# Fitting a nanobody to a FeoA-like protein

The surface covered by this nanobody consisted mainly of β-strands, bordered by helix and loop residues. It offered aliphatic side chains, scattered charges and backbone groups available for hydrogen bonding. It belonged to the target, a ferrous iron transporter FeoA-like domain-containing protein from Cyanophyceae.

Target sequence: MNKIVRTYLRELPVGAIGYIVGYDKIFKGYQGKLLAMGLTPGTQFIVIRQASKYWPIILEVRGNLIKLTQPEADALCIEEED

Starting nanobody sequence: EVQLVESGGGLVQPGRSLTLSCAASGFTVSDYTTGWYRQAPGKQRELVAAIFDGEPVYADSVKGRFTISRDNAKNSIYLQMNSLRPEDTALYYCARGDRASRVIYWPYWGQGTQVTVSS

This is the structural model for those sequences.
């Protein structure tokens, strides 16, 4: 049921529901910031606005809206929920 | 005192339109993130639309059918709802977020206006 291949947040369509599974080692400096924003492993999110023309990406998490810059979004390892 | 008062709800047939209004007092609507949430019975409250950094954002389920707007002279926020479906039936809340930040929490809510879409 869960995906085997790693999926990036910026690849998900608007309306997609997913959850955070970890942080990308390449983006080492962002883990503390993402944790402070409440983006912890196991957290469910809904994609509200995507990155094609518009940064930041906007997620809905626990009823709140969170802005993510490109490096912050790329630092999140996620799985899409079916 | 911050107040948000919704109006414009009602019973309508599928495919019809409604406009919800939210009269704001105690703050200037252009200074804050504002938006609309809805809650159907037995479900969690969900985002419908918000004005975020002056730009509208929408839940995927309503994109293309609903339009959020504001009138700064009337200090009001609106939700134009077209092509209504039974699944849009919910109590609709106007909300004001924190002043522009990375994480928008919603400390202020109206009491809600009911929208019922039924044959």
């Amino acid at each position: 049921m869960n995906k085997i291949v790693r999926t990036y947040l910026r690849e998900l369509p608007v309306g997609a529901i997913g959850y955070i599974v970890g942080y990308d080692k390449i983006f080492k400096g962002y883990q503390g910031k993402l944790l402070a924003m409440g983006l912890t492993p196991g957290t469910q999110f809904i994609v509200i606005r995507q990155a094609s023309k518009y940064w930041p990406i906007i997620l809905e998490v626990r009823g709140n809206l969170i802005k993510l810059t490109q490096p912050e979004a790329d630092a999140l390892c996620i799985e899409e929920e079916d | 005192e911050v107040q948000l008062v919704e109006s414009g709800g009602g019973l309508v047939q599928p495919g019809r339109s409604l406009t919800l209004s939210c009269a704001a007092s105690g703050f200037t609507v252009s200074d804050y993130t504002t938006g609309w949430y809805r809650q159907a019975p037995g479900k969690q409250r969900e985002l419908v639309a918000a004005i975020f950094d002056g730009e509208p954002v929408y839940a995927d389920s309503v994109k293309g059918r609903f339009t959020i707007s504001r009138d700064n002279a009337k200090n009001s926020i609106y939700l134009q709802m077209n092509s209504l479906r039974p699944e849009d039936t919910a109590l609709y809340y106007c909300a004001r977020g924190d002043r522009a930040s990375r994480v928008i929490y919603w400390p202020y809510w109206g009491q809600g206006t009911q929208v019922t879409v039924s044959s």

Residues were numbered sequentially along each chain, without an antibody numbering scheme. Every structure, and every gain, loss or lack of change, was computed rather than measured. Each design made one replacement in the template, meaning the best design so far. The first template was the starting nanobody, which had no reliable placement on the target.

## 1. I to W at position 104

The first design changed I to W at position 104, in CDR3, where the isoleucine had no assignable contacts. Predicted affinity fell. The complex remained uncertain, so a poor fit of the bulky indole was only a possible explanation.

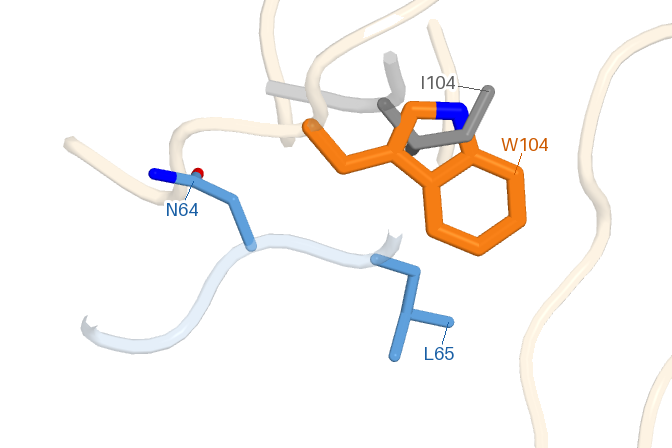
I to W at position 104, with the old side chain gray, the new one orange, and target N64 and L65 blue. Each close-up shows one of several predicted models, with close polar atoms joined by dashes; a bond that most other predictions lack is treated as absent in the text.

## 2. W to M at position 106

Further along CDR3, W to M at position 106 exchanged an aromatic residue with unknown partners for a flexible thioether. This design was a poorer predicted binder. No trustworthy contacts emerged, although losing the broad, flat ring may have mattered.

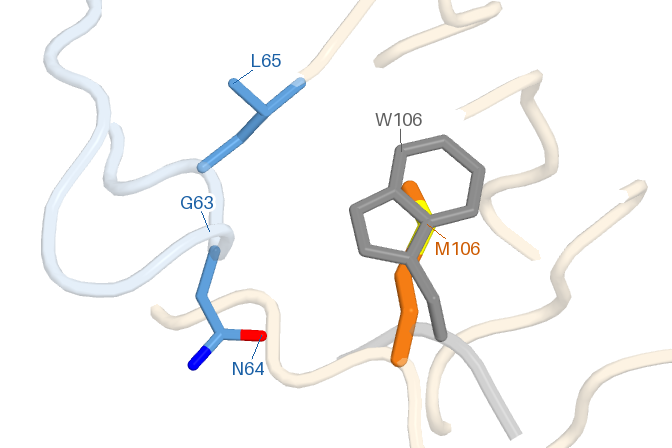
W to M at position 106, beside target G63, N64 and L65.

## 3. Y to R at position 58

In CDR2, Y to R at position 58 put a positive charge in place of a tyrosine whose contacts were undefined. The prediction hardly moved, and the template was retained. The arginine left the binding orientation unsettled.

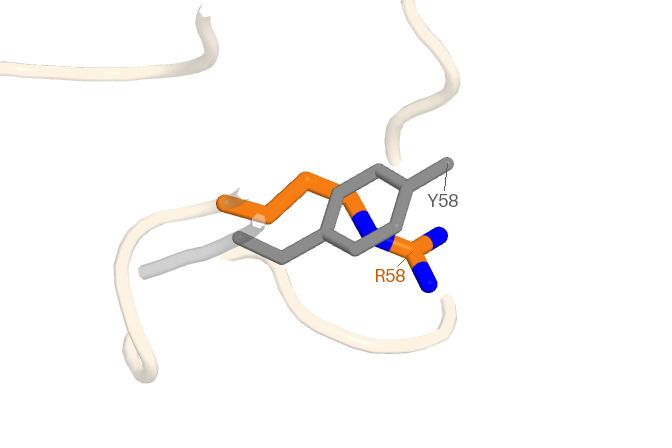
Y to R at position 58, with no target residue near enough to draw.

## 4. Y to N at position 58

The same tyrosine gave way to a small amide with Y to N at position 58. This design came out about level with the template and was not kept. It too lacked a dependable pose, and the similar results for three unlike residues suggested that this side chain mattered little in that setting.

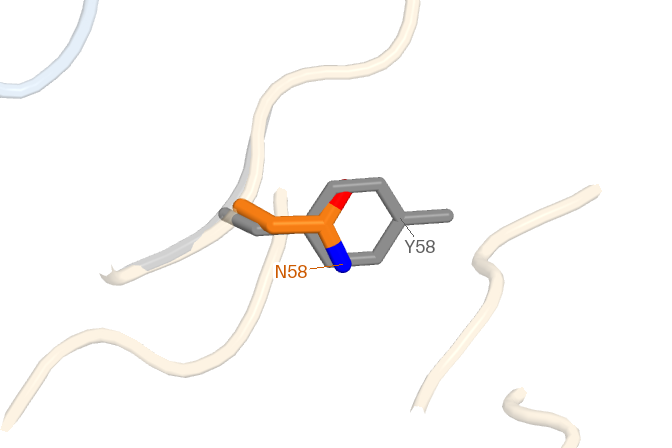
Y to N at position 58, with no target residue within drawing range.

## 5. I to L at position 104

The replacement of I to L at position 104 preserved the size of this CDR3 residue, still without known partners, but moved its branch point. The design came out behind in the prediction. Its contacts could not be established, but a loss between isomers hinted that shape counted as well as hydrophobicity.

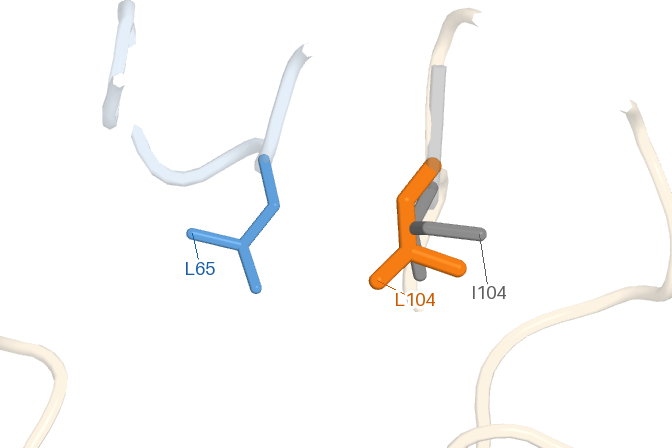
I to L at position 104, near target L65.

## 6. A to V at position 50

Changing A to V at position 50 added two methyl groups to a CDR2 residue with no established contacts. Predicted affinity was essentially unchanged, and the alanine stayed. The added bulk did not resolve how the nanobody sat.

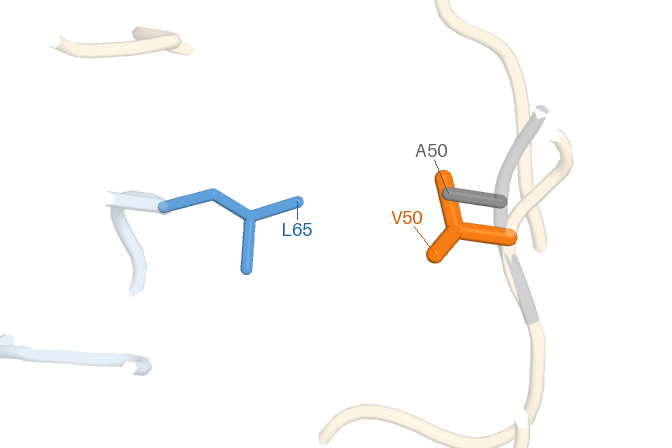
A to V at position 50, near target L65.

## 7. F to R at position 52

Also in CDR2, F to R at position 52 exchanged a phenyl ring of uncertain surroundings for a long, charged chain. The result was a poorer predicted binder. The pose was too doubtful to explain why, though arginine is generally costly to bury.

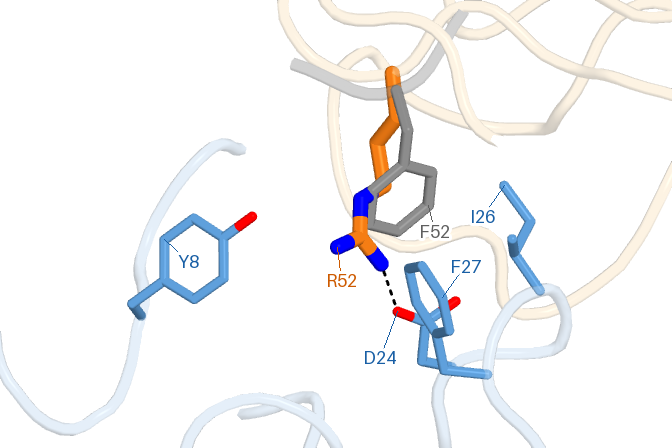
F to R at position 52, with the old binder laid onto the new pose near target Y8, D24, I26 and F27.

## 8. F to V at position 52

With F to V at position 52, the same unplaced ring became a short, branched hydrocarbon. Predicted affinity rose sharply, and this design became the template. The nanobody now adopted a well-defined pose, with its V52 resting against target I58. The site probably needed a compact nonpolar residue, a description that neither phenylalanine nor arginine met.

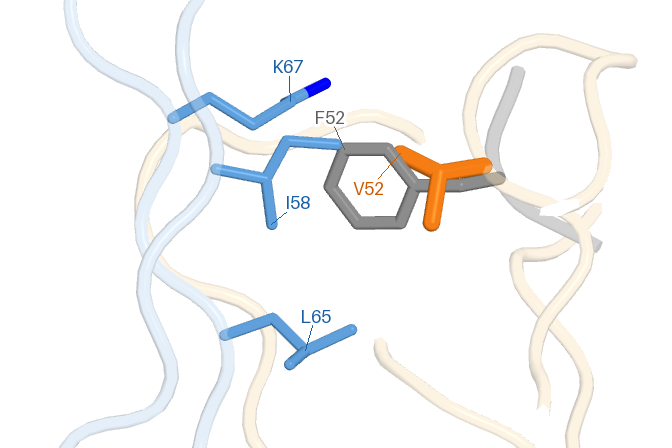
F to V at position 52, with target I58, L65 and K67.

## 9. I to F at position 104

The next replacement was I to F at position 104. In the new template, the isoleucine lay against target L65 and K67 and shared a main-chain hydrogen bond with L65. The design came out far behind in the prediction. Phenylalanine kept those contacts, but a backbone hydrogen bond between binder S101 and target K67 disappeared. Accommodating the ring may have disturbed the neighboring part of CDR3.

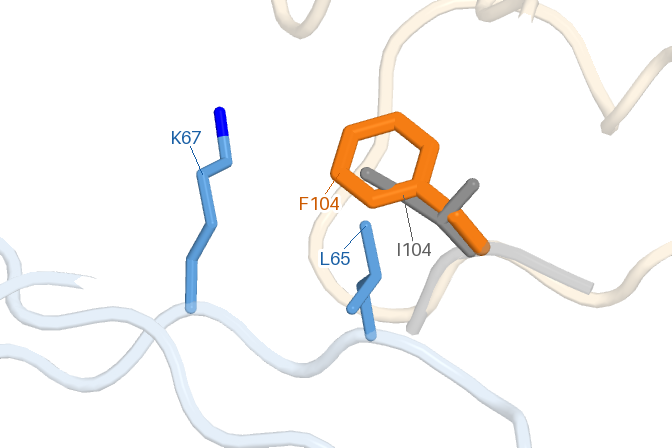
I to F at position 104, beside target L65 and K67.

## 10. V to Q at position 57

In CDR2, V to Q at position 57 introduced a longer, polar side chain where valine had touched target I48 and R49. Predicted affinity held about steady, so valine remained. Glutamine contacted target R49 and I58, while binder E55 gained a salt bridge to R49. These gains may simply have offset the lost packing against I48.

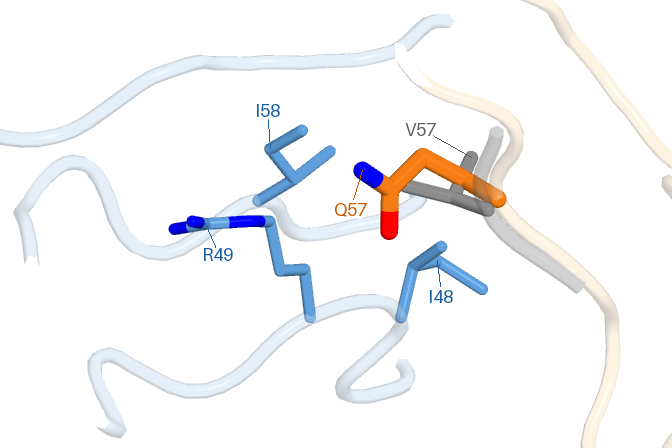
V to Q at position 57, with target I48, R49 and I58.

## 11. Y to R at position 105

Changing Y to R at position 105 removed a CDR3 ring that leaned on target N64. This design was a better predicted binder and became the template. Arginine leaned on the same residue, so the contacts did not explain the gain. A nonaromatic polar side chain may have sat more comfortably beside the target's amide.

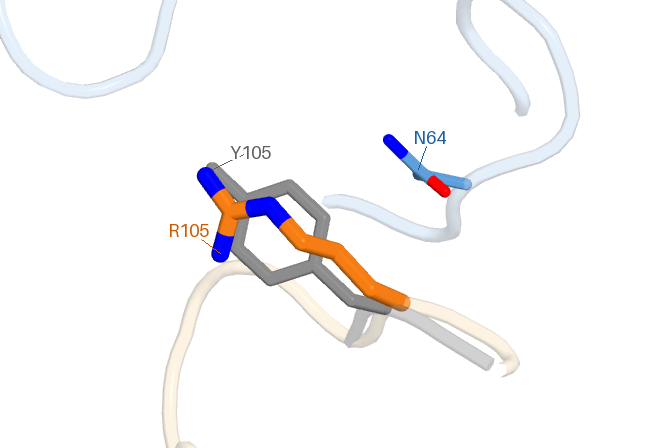
Y to R at position 105, next to target N64.

## 12. R to S at position 105

The arginine lying against target N64 was then replaced, R to S at position 105. The two designs were roughly tied in the prediction, and arginine was retained. Serine only grazed N64, which suggested that the earlier gain owed more to removing tyrosine than to arginine's charge or reach.

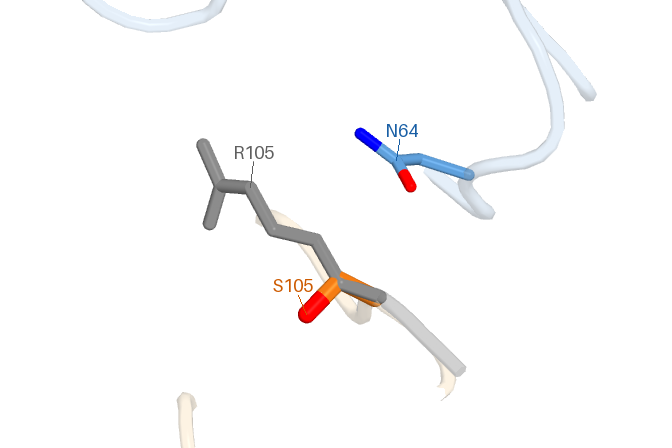
R to S at position 105, next to target N64.

## 13. I to M at position 104

An unbranched chain entered CDR3 with I to M at position 104. In this template, isoleucine touched target L65 and hydrogen-bonded to it backbone to backbone. Predicted affinity fell steeply. Methionine preserved both interactions and also reached target K67, so missing contacts were not the explanation. Since tryptophan, leucine and phenylalanine had also fallen behind, isoleucine's β-branched shape plausibly helped hold the loop extended along the target strand.

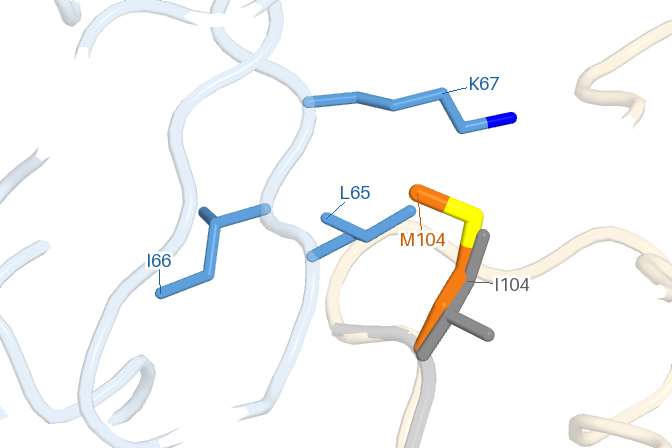
I to M at position 104, with target L65, I66 and K67.

## 14. W to L at position 106

The replacement of W to L at position 106 removed an indole that hydrogen-bonded to the backbone of target G63 and rested on target L65. A much poorer predicted binder resulted. Leucine lost the hydrogen bond and merely brushed target G63, N64 and L65. Like methionine earlier, it probably lacked the flat surface needed to cover this patch.

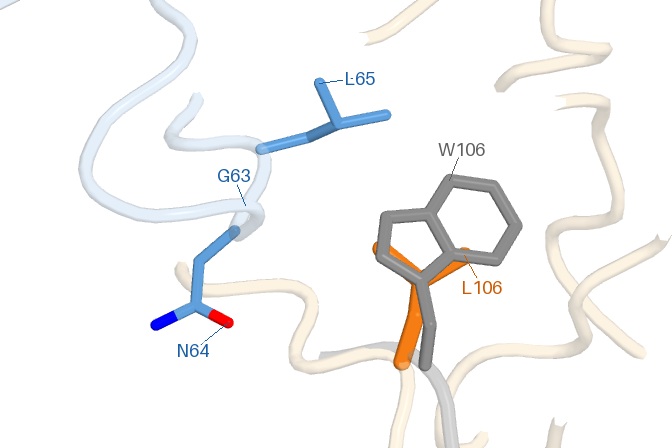
W to L at position 106, near target G63, N64 and L65.

## 15. R to E at position 99

Changing R to E at position 99 reversed the charge of a CDR3 residue that had no persistent contact with the target. The design came out ahead in the prediction and became the template. Glutamate lay against target K67 and formed a salt bridge with it. Binder R102 also gained packing against K67, while binder S101 lost its backbone hydrogen bond to that lysine. Pairing opposite charges probably outweighed the loss.

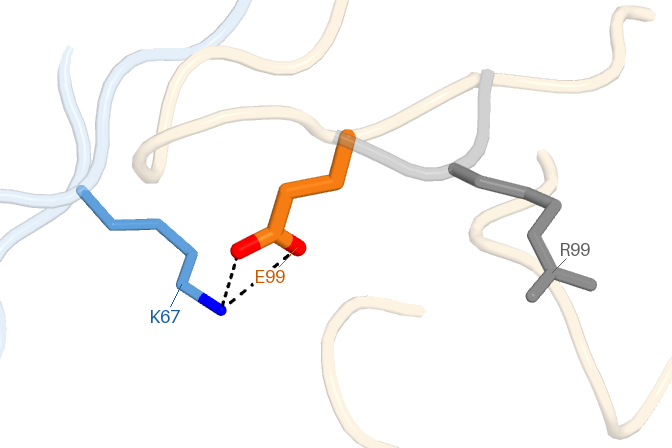
R to E at position 99, beside target K67.

## 16. W to F at position 106

With W to F at position 106, a smaller ring replaced the indole that bonded to the target's G63 backbone and covered its L65. Predicted affinity changed little, and tryptophan stayed. Phenylalanine still covered L65 but made no hydrogen bond. Taken with the methionine and leucine results, this suggested that aromatic packing mattered more than that bond.

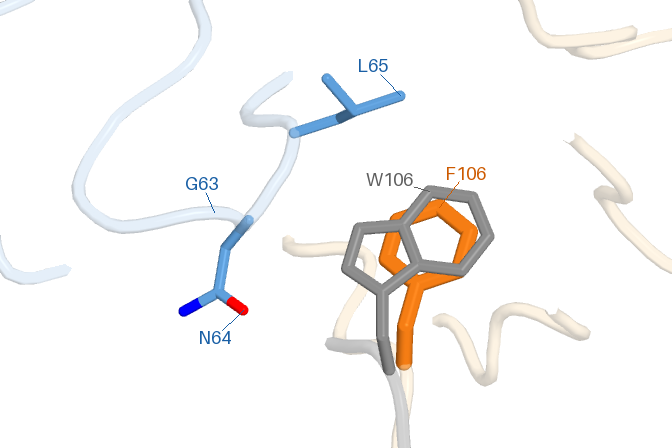
W to F at position 106, with target G63, N64 and L65.

## What the target asked of a binder

The best overall was design 15, a far better predicted binder than the start, with a confidently modelled interface. It carried F to V at position 52, R to E at position 99 and Y to R at position 105.

Final nanobody sequence: EVQLVESGGGLVQPGRSLTLSCAASGFTVSDYTTGWYRQAPGKQRELVAAIVDGEPVYADSVKGRFTISRDNAKNSIYLQMNSLRPEDTALYYCARGDEASRVIRWPYWGQGTQVTVSS

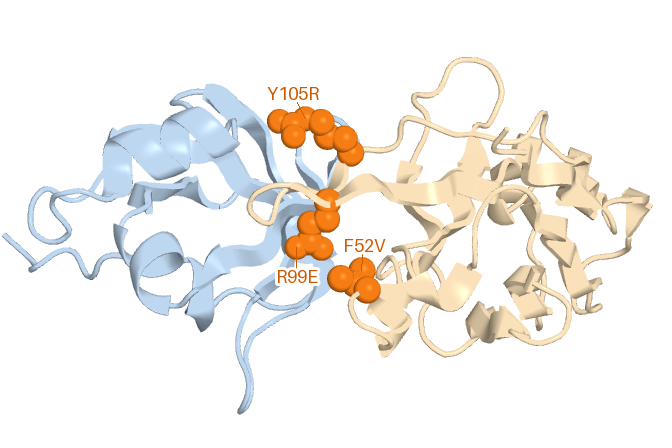
The whole final complex, with the target pale blue, the binder pale orange and the side chains that differ from the start as orange spheres.

CDR3 carried much of the interface. Binder R102 and I104 made main-chain hydrogen bonds with target K67 and L65, respectively, and binder V103 contacted target M37 and I66. R102 also formed a salt bridge with target E72, despite lying near the like charge of target K33.

Elsewhere, binder D53 paired with target K67, and binder V57 touched target I48 and R49. From the framework, Y37 hydrogen-bonded to the target's G63 backbone, while L47 and D60 met target I48 and G15, respectively. Of these supporting residues, only V57 was varied.

The predictions favored a compact nonpolar residue at binder position 52 against target I58, an acidic residue at 99 facing target K67, and isoleucine at 104 with an aromatic ring at 106 over target L65. Position 105 did about equally well with arginine or serine, and 57 tolerated glutamine. The predictions argued against phenylalanine or arginine at 52, arginine at 99, tyrosine at 105, methionine or leucine at 106, and every tested substitute for I104, even those that kept its contacts.